Mutating a nanobody against 4-hydroxy-4-methyl-2-oxoglutarate aldolase

The target is 4-hydroxy-4-methyl-2-oxoglutarate aldolase from unclassified Gammaproteobacteria: MNTPDLSDKYPDKDFLLDFQSYSRIKSMHGQVSTVFCPDDNSLVREMLSEDGQQKILFVDGVKSENVALLGDNLVELAKENNWRGIIVNGRIRDAEIISKMDIAVFALGTCPRKSNKNNSGKKDIELLVDELTIKPNDWIYADINGILLSDSELEI

The starting nanobody, numbered sequentially like the target, is: QVQLQESGGGLVQAGGSLRLSCAASGRIVDMYNHGWFRQAPGTEREFVAAIFASGGPTYYADSVKGRFTISIDKAKNTVYLQMNSLKPEDTAVYYCAAFTIDNRRMQIQYWGQGTQVTVSS

Structure prediction before any mutation:
């Protein structure tokens, strides 16, 4: 069941817009882990280095256009460590390499500049994205139509 | 009863700085998330900044990112907005707010009375 069908079935569920799919995997769903990291992907690497347990990592870069928070090396790390996929509220790079990879990657766009490496940010916290909150272990349903948010698993 | 009182507004030249304070009564700093909003004449009240009560992440409107910083002093039960590199477009009444999250959205529980910030060119 795609996100339009889920929205029809659950019309009160909130959603995020403007995310694009960058890999071969155009849809995913699962529980999320969160990281808040404007312009610094040190904590993205830390989280992706841990066992992902088939969860989705939601990376909150606060829509910054200054740097990319994810490149092909981090996507490969996510695949190696059992992450279902990655959503970046911000920008990524190495899009031509990521486009051939078999793990879901969603982002707002691309940026060629690499991020800072200063260990700034916070892991596993409640995020505020587009006036909506996303908590650790919330459920996310993502495809090319959008990202649907739920406190609990939906029937698909 | 919870009360929020802003101070620190005034007149400042473009490029200057101001720090707004929001004194909270009771245990509000520990019980709620906090934000700043602003309203220029003839406009809707707009979001400026938020900080989650746990010393959590800070969020900013695009128009103020890199120039404004929200912070909390728990010992003084006070929320701050440091405003640097001020522009005439920042002229508005600034309100502090205490909020909770309900159904994924900010629900403003208390508003302050507002403090005028005027940035001259």
């Amino acid at each position: 069941m795609n996100t339009p069908d889920l929205s029809d079935k659950y019309p009160d569920k909130d959603f995020l817009l403007d995310f694009q799919s960058y890999s071969r995997i155009k849809s995913m769903h699962g529980q999320v882990s969160t990281v808040f990291c404007p312009d610094d992907n040190s904590l993205v690497r830390e989280m992706l280095s841990e066992d992902g347990q088939q969860k989705i990592l939601f990376v909150d870069g606060v829509k910054s256009e200054n740097v990319a928070l994810l490149g092909d090396n981090l996507v490969e790390l996510a695949k190696e460590n059992n992450w279902r996929g990655i959503i970046v509220n911000g920008r990524i790079r190495d899009a031509e390499i990521i486009s051939k990879m078999d793990i879901a990657v969603f982002a707002l766009g691309t940026c060629p500049r690499k991020s800072n490496k200063n260990n700034s940010g916070k892991k596993d916290i409640e995020l505020l994205v587009d006036e909506l909150t996303i908590k650790p272990n919330d459920w996310i349903y993502a495809d090319i139509n959008g990202i649907l948010l739920s406190d609990s698993e939906l029937e698909i | 009863q919870v009360q929020l009182q802003e101070s620190g507004g005034g007149l400042v030249q473009a490029g200057g700085s101001l720090r707004l304070s929001c004194a909270a009564s009771g245990r509000i700093v520990d019980m709620y998330n906090h934000g700043w909003f602003r309203q220029a004449p003839g406009t809707e009240r707009e979001f400026v900044a938020a900080i989650f009560a746990s010393g959590g992440p800070t969020y900013y409107a695009d128009s103020v990112k890199g120039r404004f910083t929200i912070s909390i002093d728990k010992a003084k039960n006070t929320v701050y907005l440091q405003m640097n590199s001020l522009k005439p477009e920042d002229t508005a009444v600034y309100y502090c707010a205490a909020f909770t999250i309900d159904n994924r959205r900010m629900q403003i529980q208390y508003w302050g009375q507002g403090t005028q910030v005027t940035v001259s060119s």

All structures, and all verdicts on whether a mutation helps binding, are computed rather than measured.

Predicted affinity drops sharply from that of the starting design after R104->L in CDR3. The arginine forms salt bridges with target D138 and D151 and hydrogen bonds to the backbone of T133 and S150. Leucine's side chain can do neither, and the mutant has no reliable modelled pose.

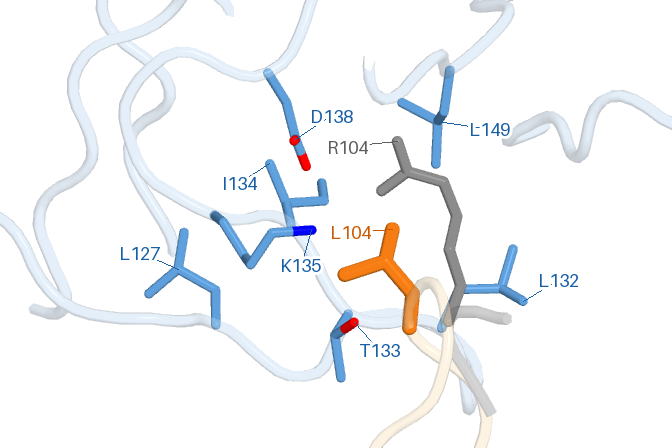
R104->L laid onto the earlier pose, with the old side chain gray, the new one orange and target residues, including T133, D138 and L149, blue. Only one of the repeated predictions is pictured each time, with dashes for its possible hydrogen bonds; the text counts only contacts that most of the models share.

M31->E in CDR1 is a probable improvement, and the mutant becomes the current lead. Neither side chain touches the target consistently, and elsewhere binder R104 merely stops packing against target S150. The contacts do not explain the gain.

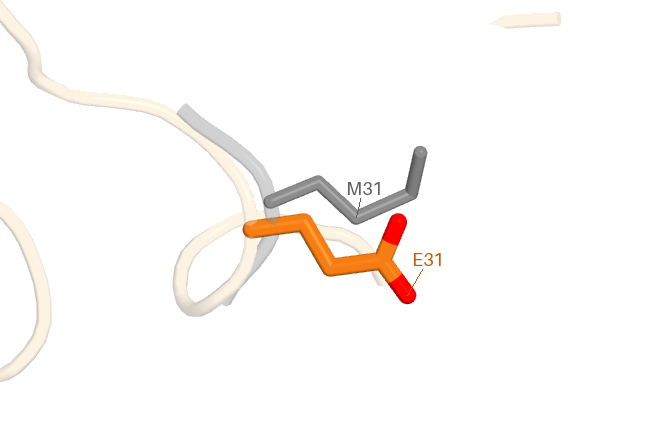
M31->E, with no target residue near enough to draw.

If I101->T is added in CDR3, binding is expected to rise greatly, and the mutation is carried forward with E31. Isoleucine only rests against target T133. Threonine, also branched but smaller and polar, keeps that contact while packing against target E126 and hydrogen bonding to it. A hydroxyl probably suits this acidic neighbour better than hydrocarbon does. Binder R104 also no longer sits near the like charge of target K135.

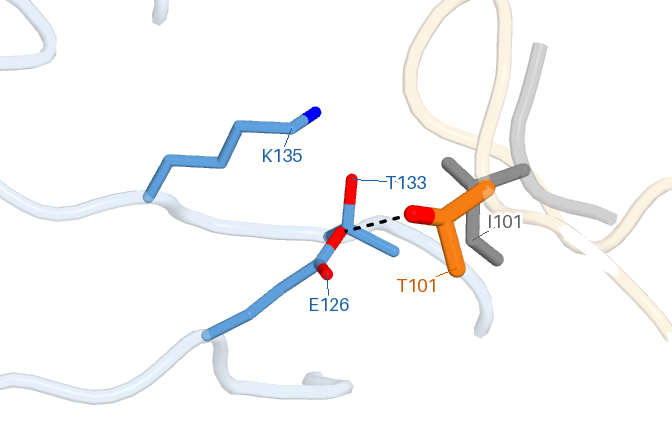
I101->T beside target E126, T133 and K135.

The F52->S mutant, in CDR2, shows much weaker predicted binding than the current lead. The phenyl ring lies against target E126 and L128, whereas serine seems too short to reach them. Binder M106 gains a backbone hydrogen bond with target E131 but leaves L128, binder Y59 loses its bond to target D60, and binder T101 stops packing against target E126.

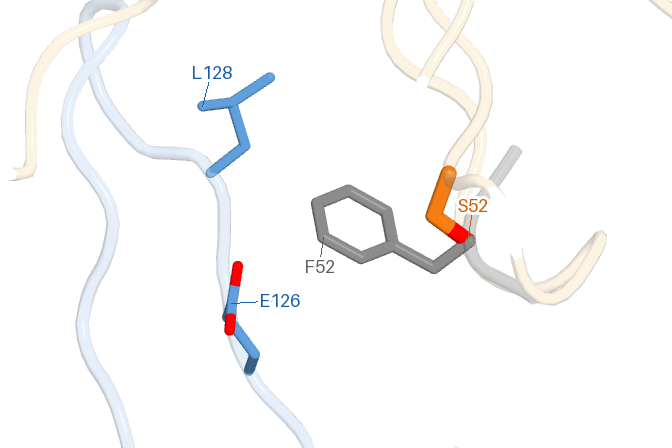
F52->S beside target E126 and L128.

P57->L in CDR2 makes for a much worse binder in the predictions. Leucine keeps proline's contacts with target F36 and I125 and also reaches K122. However, binder Y59 loses its bond to target D60, and binder T101 its packing against target E126. The extra bulk may shift the surrounding interface.

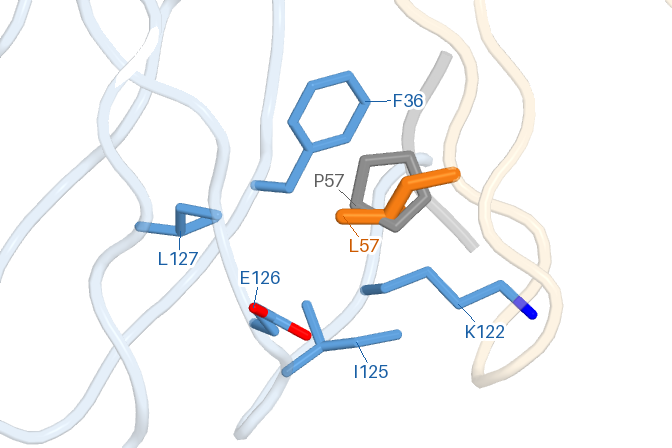
P57->L beside target F36, K122 and I125.

With the current lead as baseline, Y59->L in CDR2 greatly lowers computed affinity. Tyrosine nestles among target F36, V62, L127 and L128 and hydrogen bonds to D60 and the L128 backbone. Leucine is hydrophobic but has neither ring nor hydroxyl, which may be why the mutant cannot be placed with confidence.

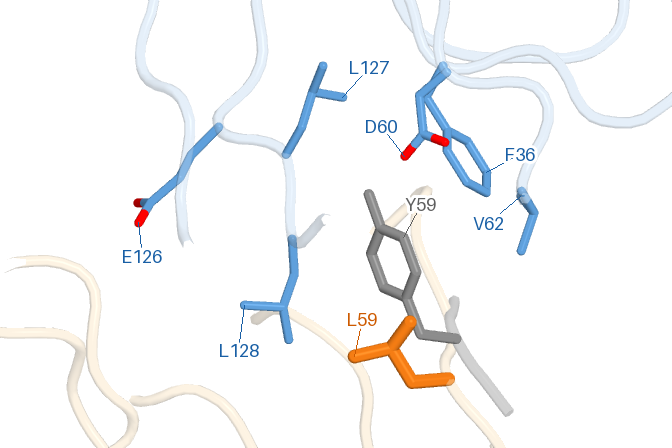
Y59->L among target F36, D60, V62 and L128.

Modelled affinity falls steeply after T101->Q. Threonine fits against target E126 and T133, hydrogen bonding to the former, while glutamine yields no dependable pose. Polarity alone is apparently insufficient, and the polar group may need to sit close to the binder's backbone.

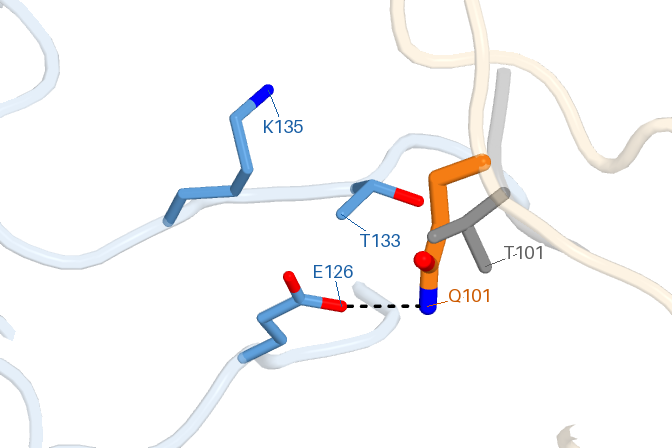
T101->Q beside target E126, T133 and K135.

Y59->R is a probable impairment, and a large one. Arginine could in principle pair with target D60, but no convincing complex emerges. A flexible, charged chain is presumably a poor substitute for a ring among target F36, V62, L127 and L128.

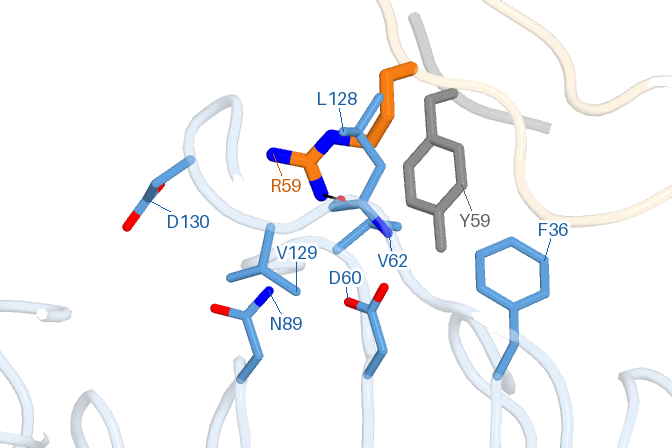
Y59->R near target F36, D60, V62, L128 and D130.

If P57->S is applied, predicted binding goes down. Serine still touches target F36 but gives up proline's contact with I125, suggesting that it is too small to cover this hydrophobic patch.

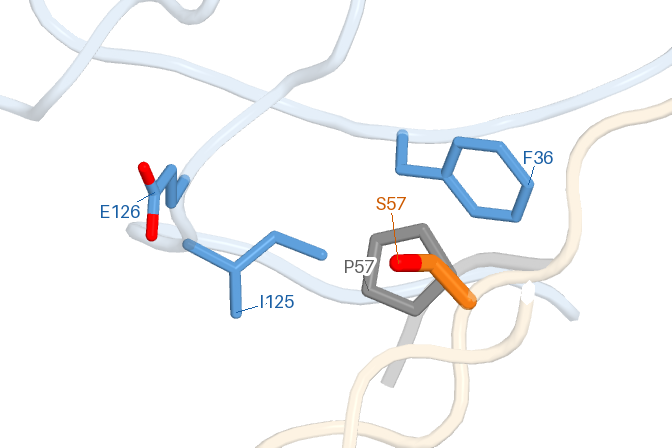
P57->S beside target F36, I125 and E126.

The R105->F mutant, in CDR3, shows greatly reduced computed binding. Arginine forms a salt bridge with target D14 and lies along L132. Phenylalanine offers hydrophobic surface but nothing for the acid, and the binder's placement becomes uncertain.

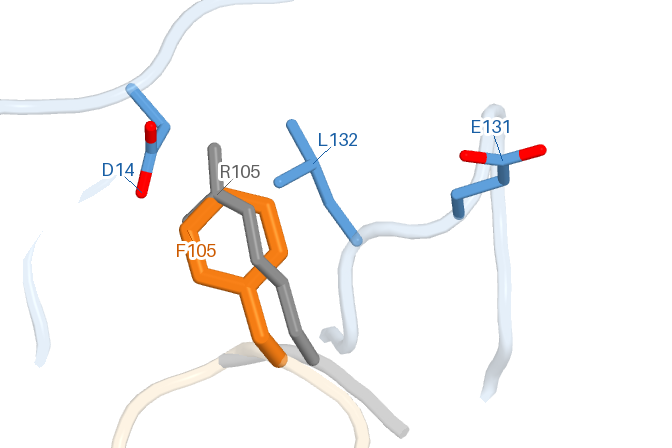
R105->F beside target D14, E131 and L132.

R105->K makes for a far weaker predicted binder. Lysine retains the salt bridge with target D14 and the packing against L132, so the contacts do not account for the loss. Arginine's longer reach or flat guanidinium group may matter beyond its charge.

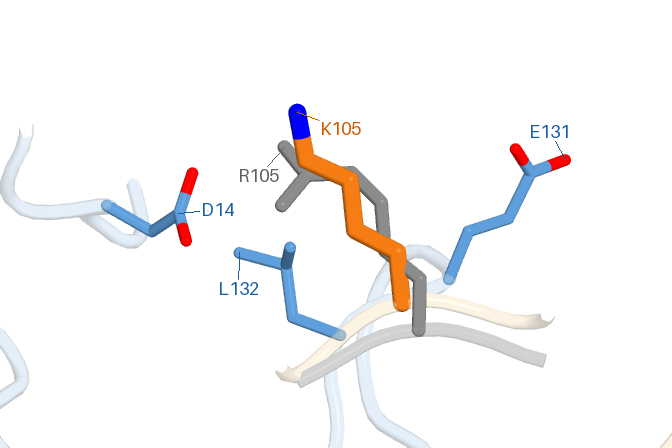
R105->K beside target D14, E131 and L132.

Relative to the current lead, Y59->H lowers expected affinity severely. Histidine still packs against target L128 and bonds to its backbone, but loses F36, V62, L127 and the bond to D60. Binder T101 also stops packing against target E126. The smaller ring seems unable to span the site that tyrosine fills.

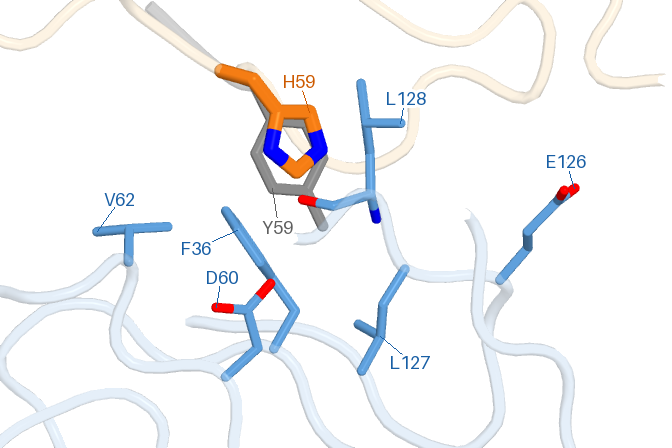
Y59->H among target F36, D60, V62 and L128.

Predicted affinity increases after P57->N, which joins E31 and T101 in the current lead. Asparagine preserves proline's packing against target F36 and I125 and adds a hydrogen bond to the E126 backbone. The likely benefit is a new polar contact that costs none of the existing ones.

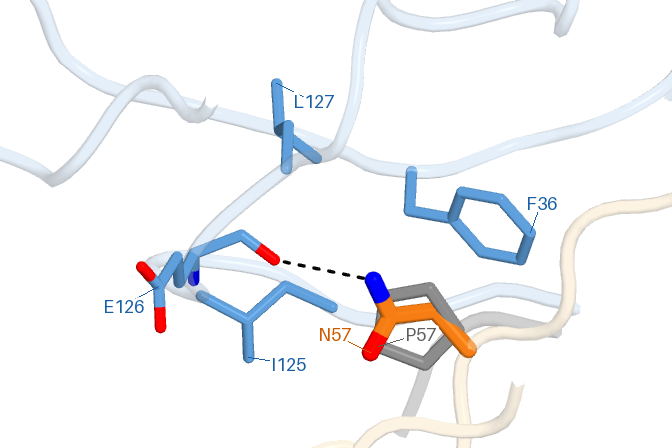
P57->N beside target F36, I125 and E126.

R105->I is a probable major setback for this new lead. The salt bridge with target D14 disappears, and isoleucine only grazes E131, L132 and T133. A short, branched hydrocarbon appears to replace neither arginine's charge nor its packing.

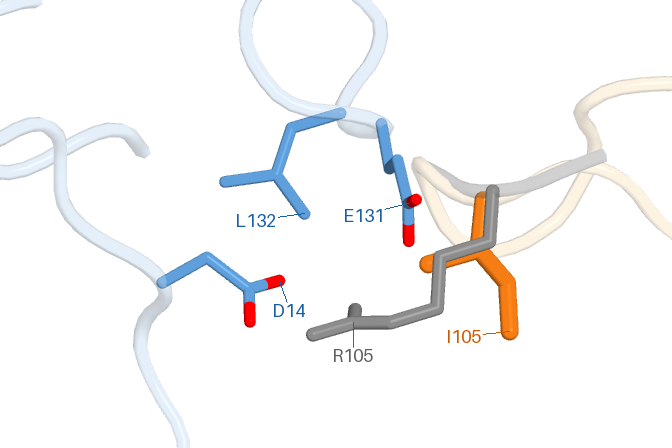
R105->I beside target D14, E131 and L132.

If R104->M is applied, binding is expected to fall a long way. The backbone-to-backbone hydrogen bond with target T133 survives, and methionine packs against D138, L149, S150 and D151, but the salt bridges are gone. New hydrogen bonds from binder G55 to target K122 and from binder T101 to target K135 do not compensate. The target's acids probably need a positive partner here.

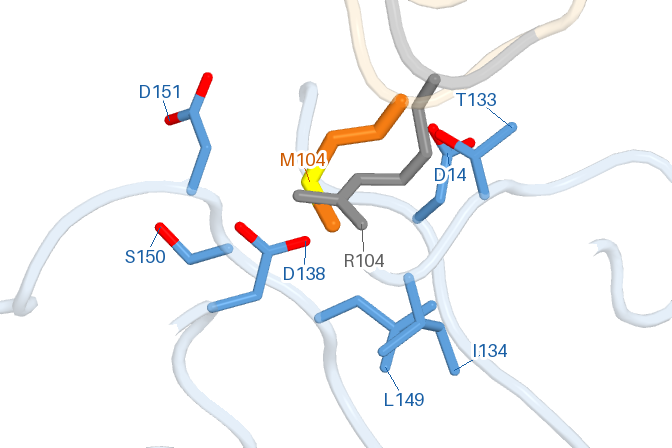
R104->M among target T133, D138, L149 and D151.

The F52->Y mutant shows much poorer modelled binding. Tyrosine lies against target E126 and L128 as phenylalanine does, though binder T101 loses its packing against target E126. The added hydroxyl may crowd this shared spot, but the contacts explain little of so large a drop.

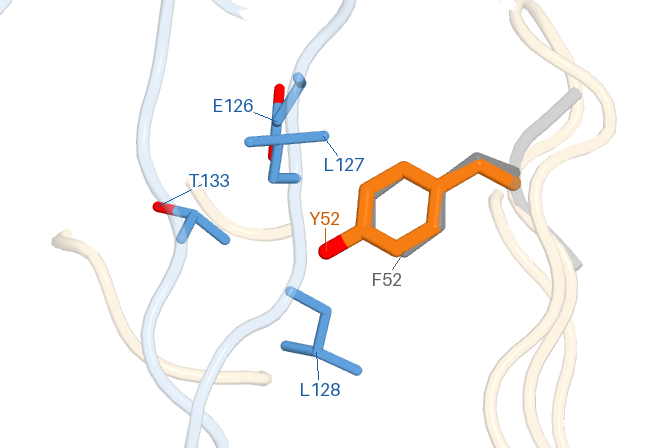
F52->Y beside target E126, L128 and T133.

R105->L makes for a much worse predicted binder. Leucine loses the salt bridge with target D14 and merely brushes E131 and L132. As with phenylalanine and isoleucine, a hydrophobic side chain seems unable to exploit target L132 enough to replace arginine.

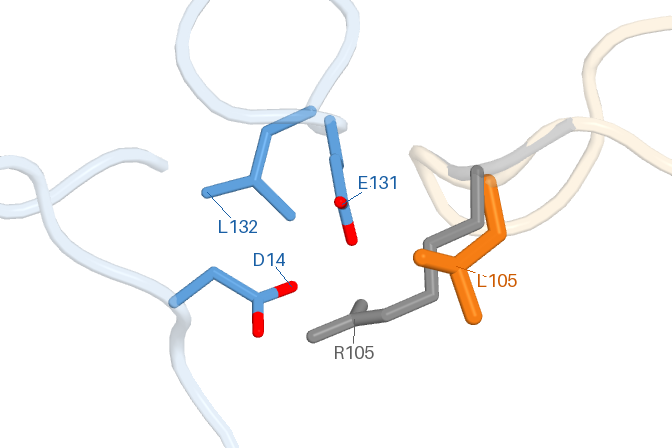
R105->L beside target D14, E131 and L132.

The best design overall carries M31->E/P57->N/I101->T and is predicted to bind far better than the start, with a confidently modelled interface: QVQLQESGGGLVQAGGSLRLSCAASGRIVDEYNHGWFRQAPGTEREFVAAIFASGGNTYYADSVKGRFTISIDKAKNTVYLQMNSLKPEDTAVYYCAAFTTDNRRMQIQYWGQGTQVTVSS

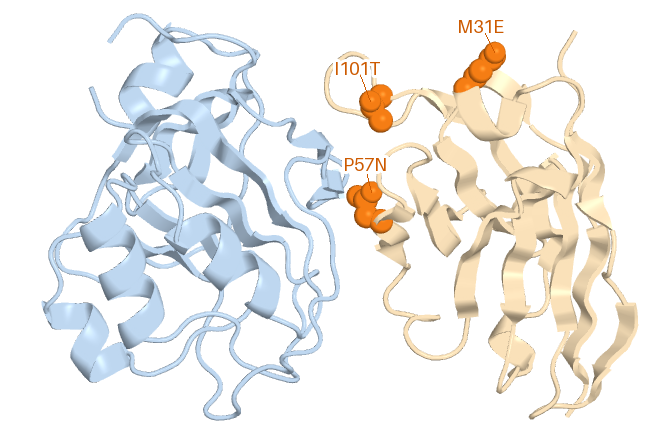
The final complex, with the target pale blue, the binder pale orange and the side chains of M31->E/P57->N/I101->T as orange spheres.

The predictions favor a binder that engages this target through CDR2 and CDR3. In CDR2, they favor phenylalanine at 52 against target E126 and L128, and asparagine at 57 to cover target F36 and I125 while bonding to the E126 backbone. Tyrosine at 59 supplies both a ring for the hydrophobic patch and a hydroxyl for target D60.

In CDR3, they favor a compact threonine at 101 for target E126, arginine at 104 for target D138 and D151, and arginine at 105 for target D14. Glutamate at binder position 31 helps without a steady contact. Binder M106 packs against target L128 and framework K65 bonds to the backbone of target V62, but neither position is tested.

The predictions argue against replacing either arginine with a hydrophobic residue, against serine at 52, leucine or serine at 57 and the longer glutamine at 101, and against leucine, arginine or histidine at 59. Even the conservative R105->K and F52->Y are strongly disfavored, so keeping a residue's contacts does not guarantee keeping its predicted affinity.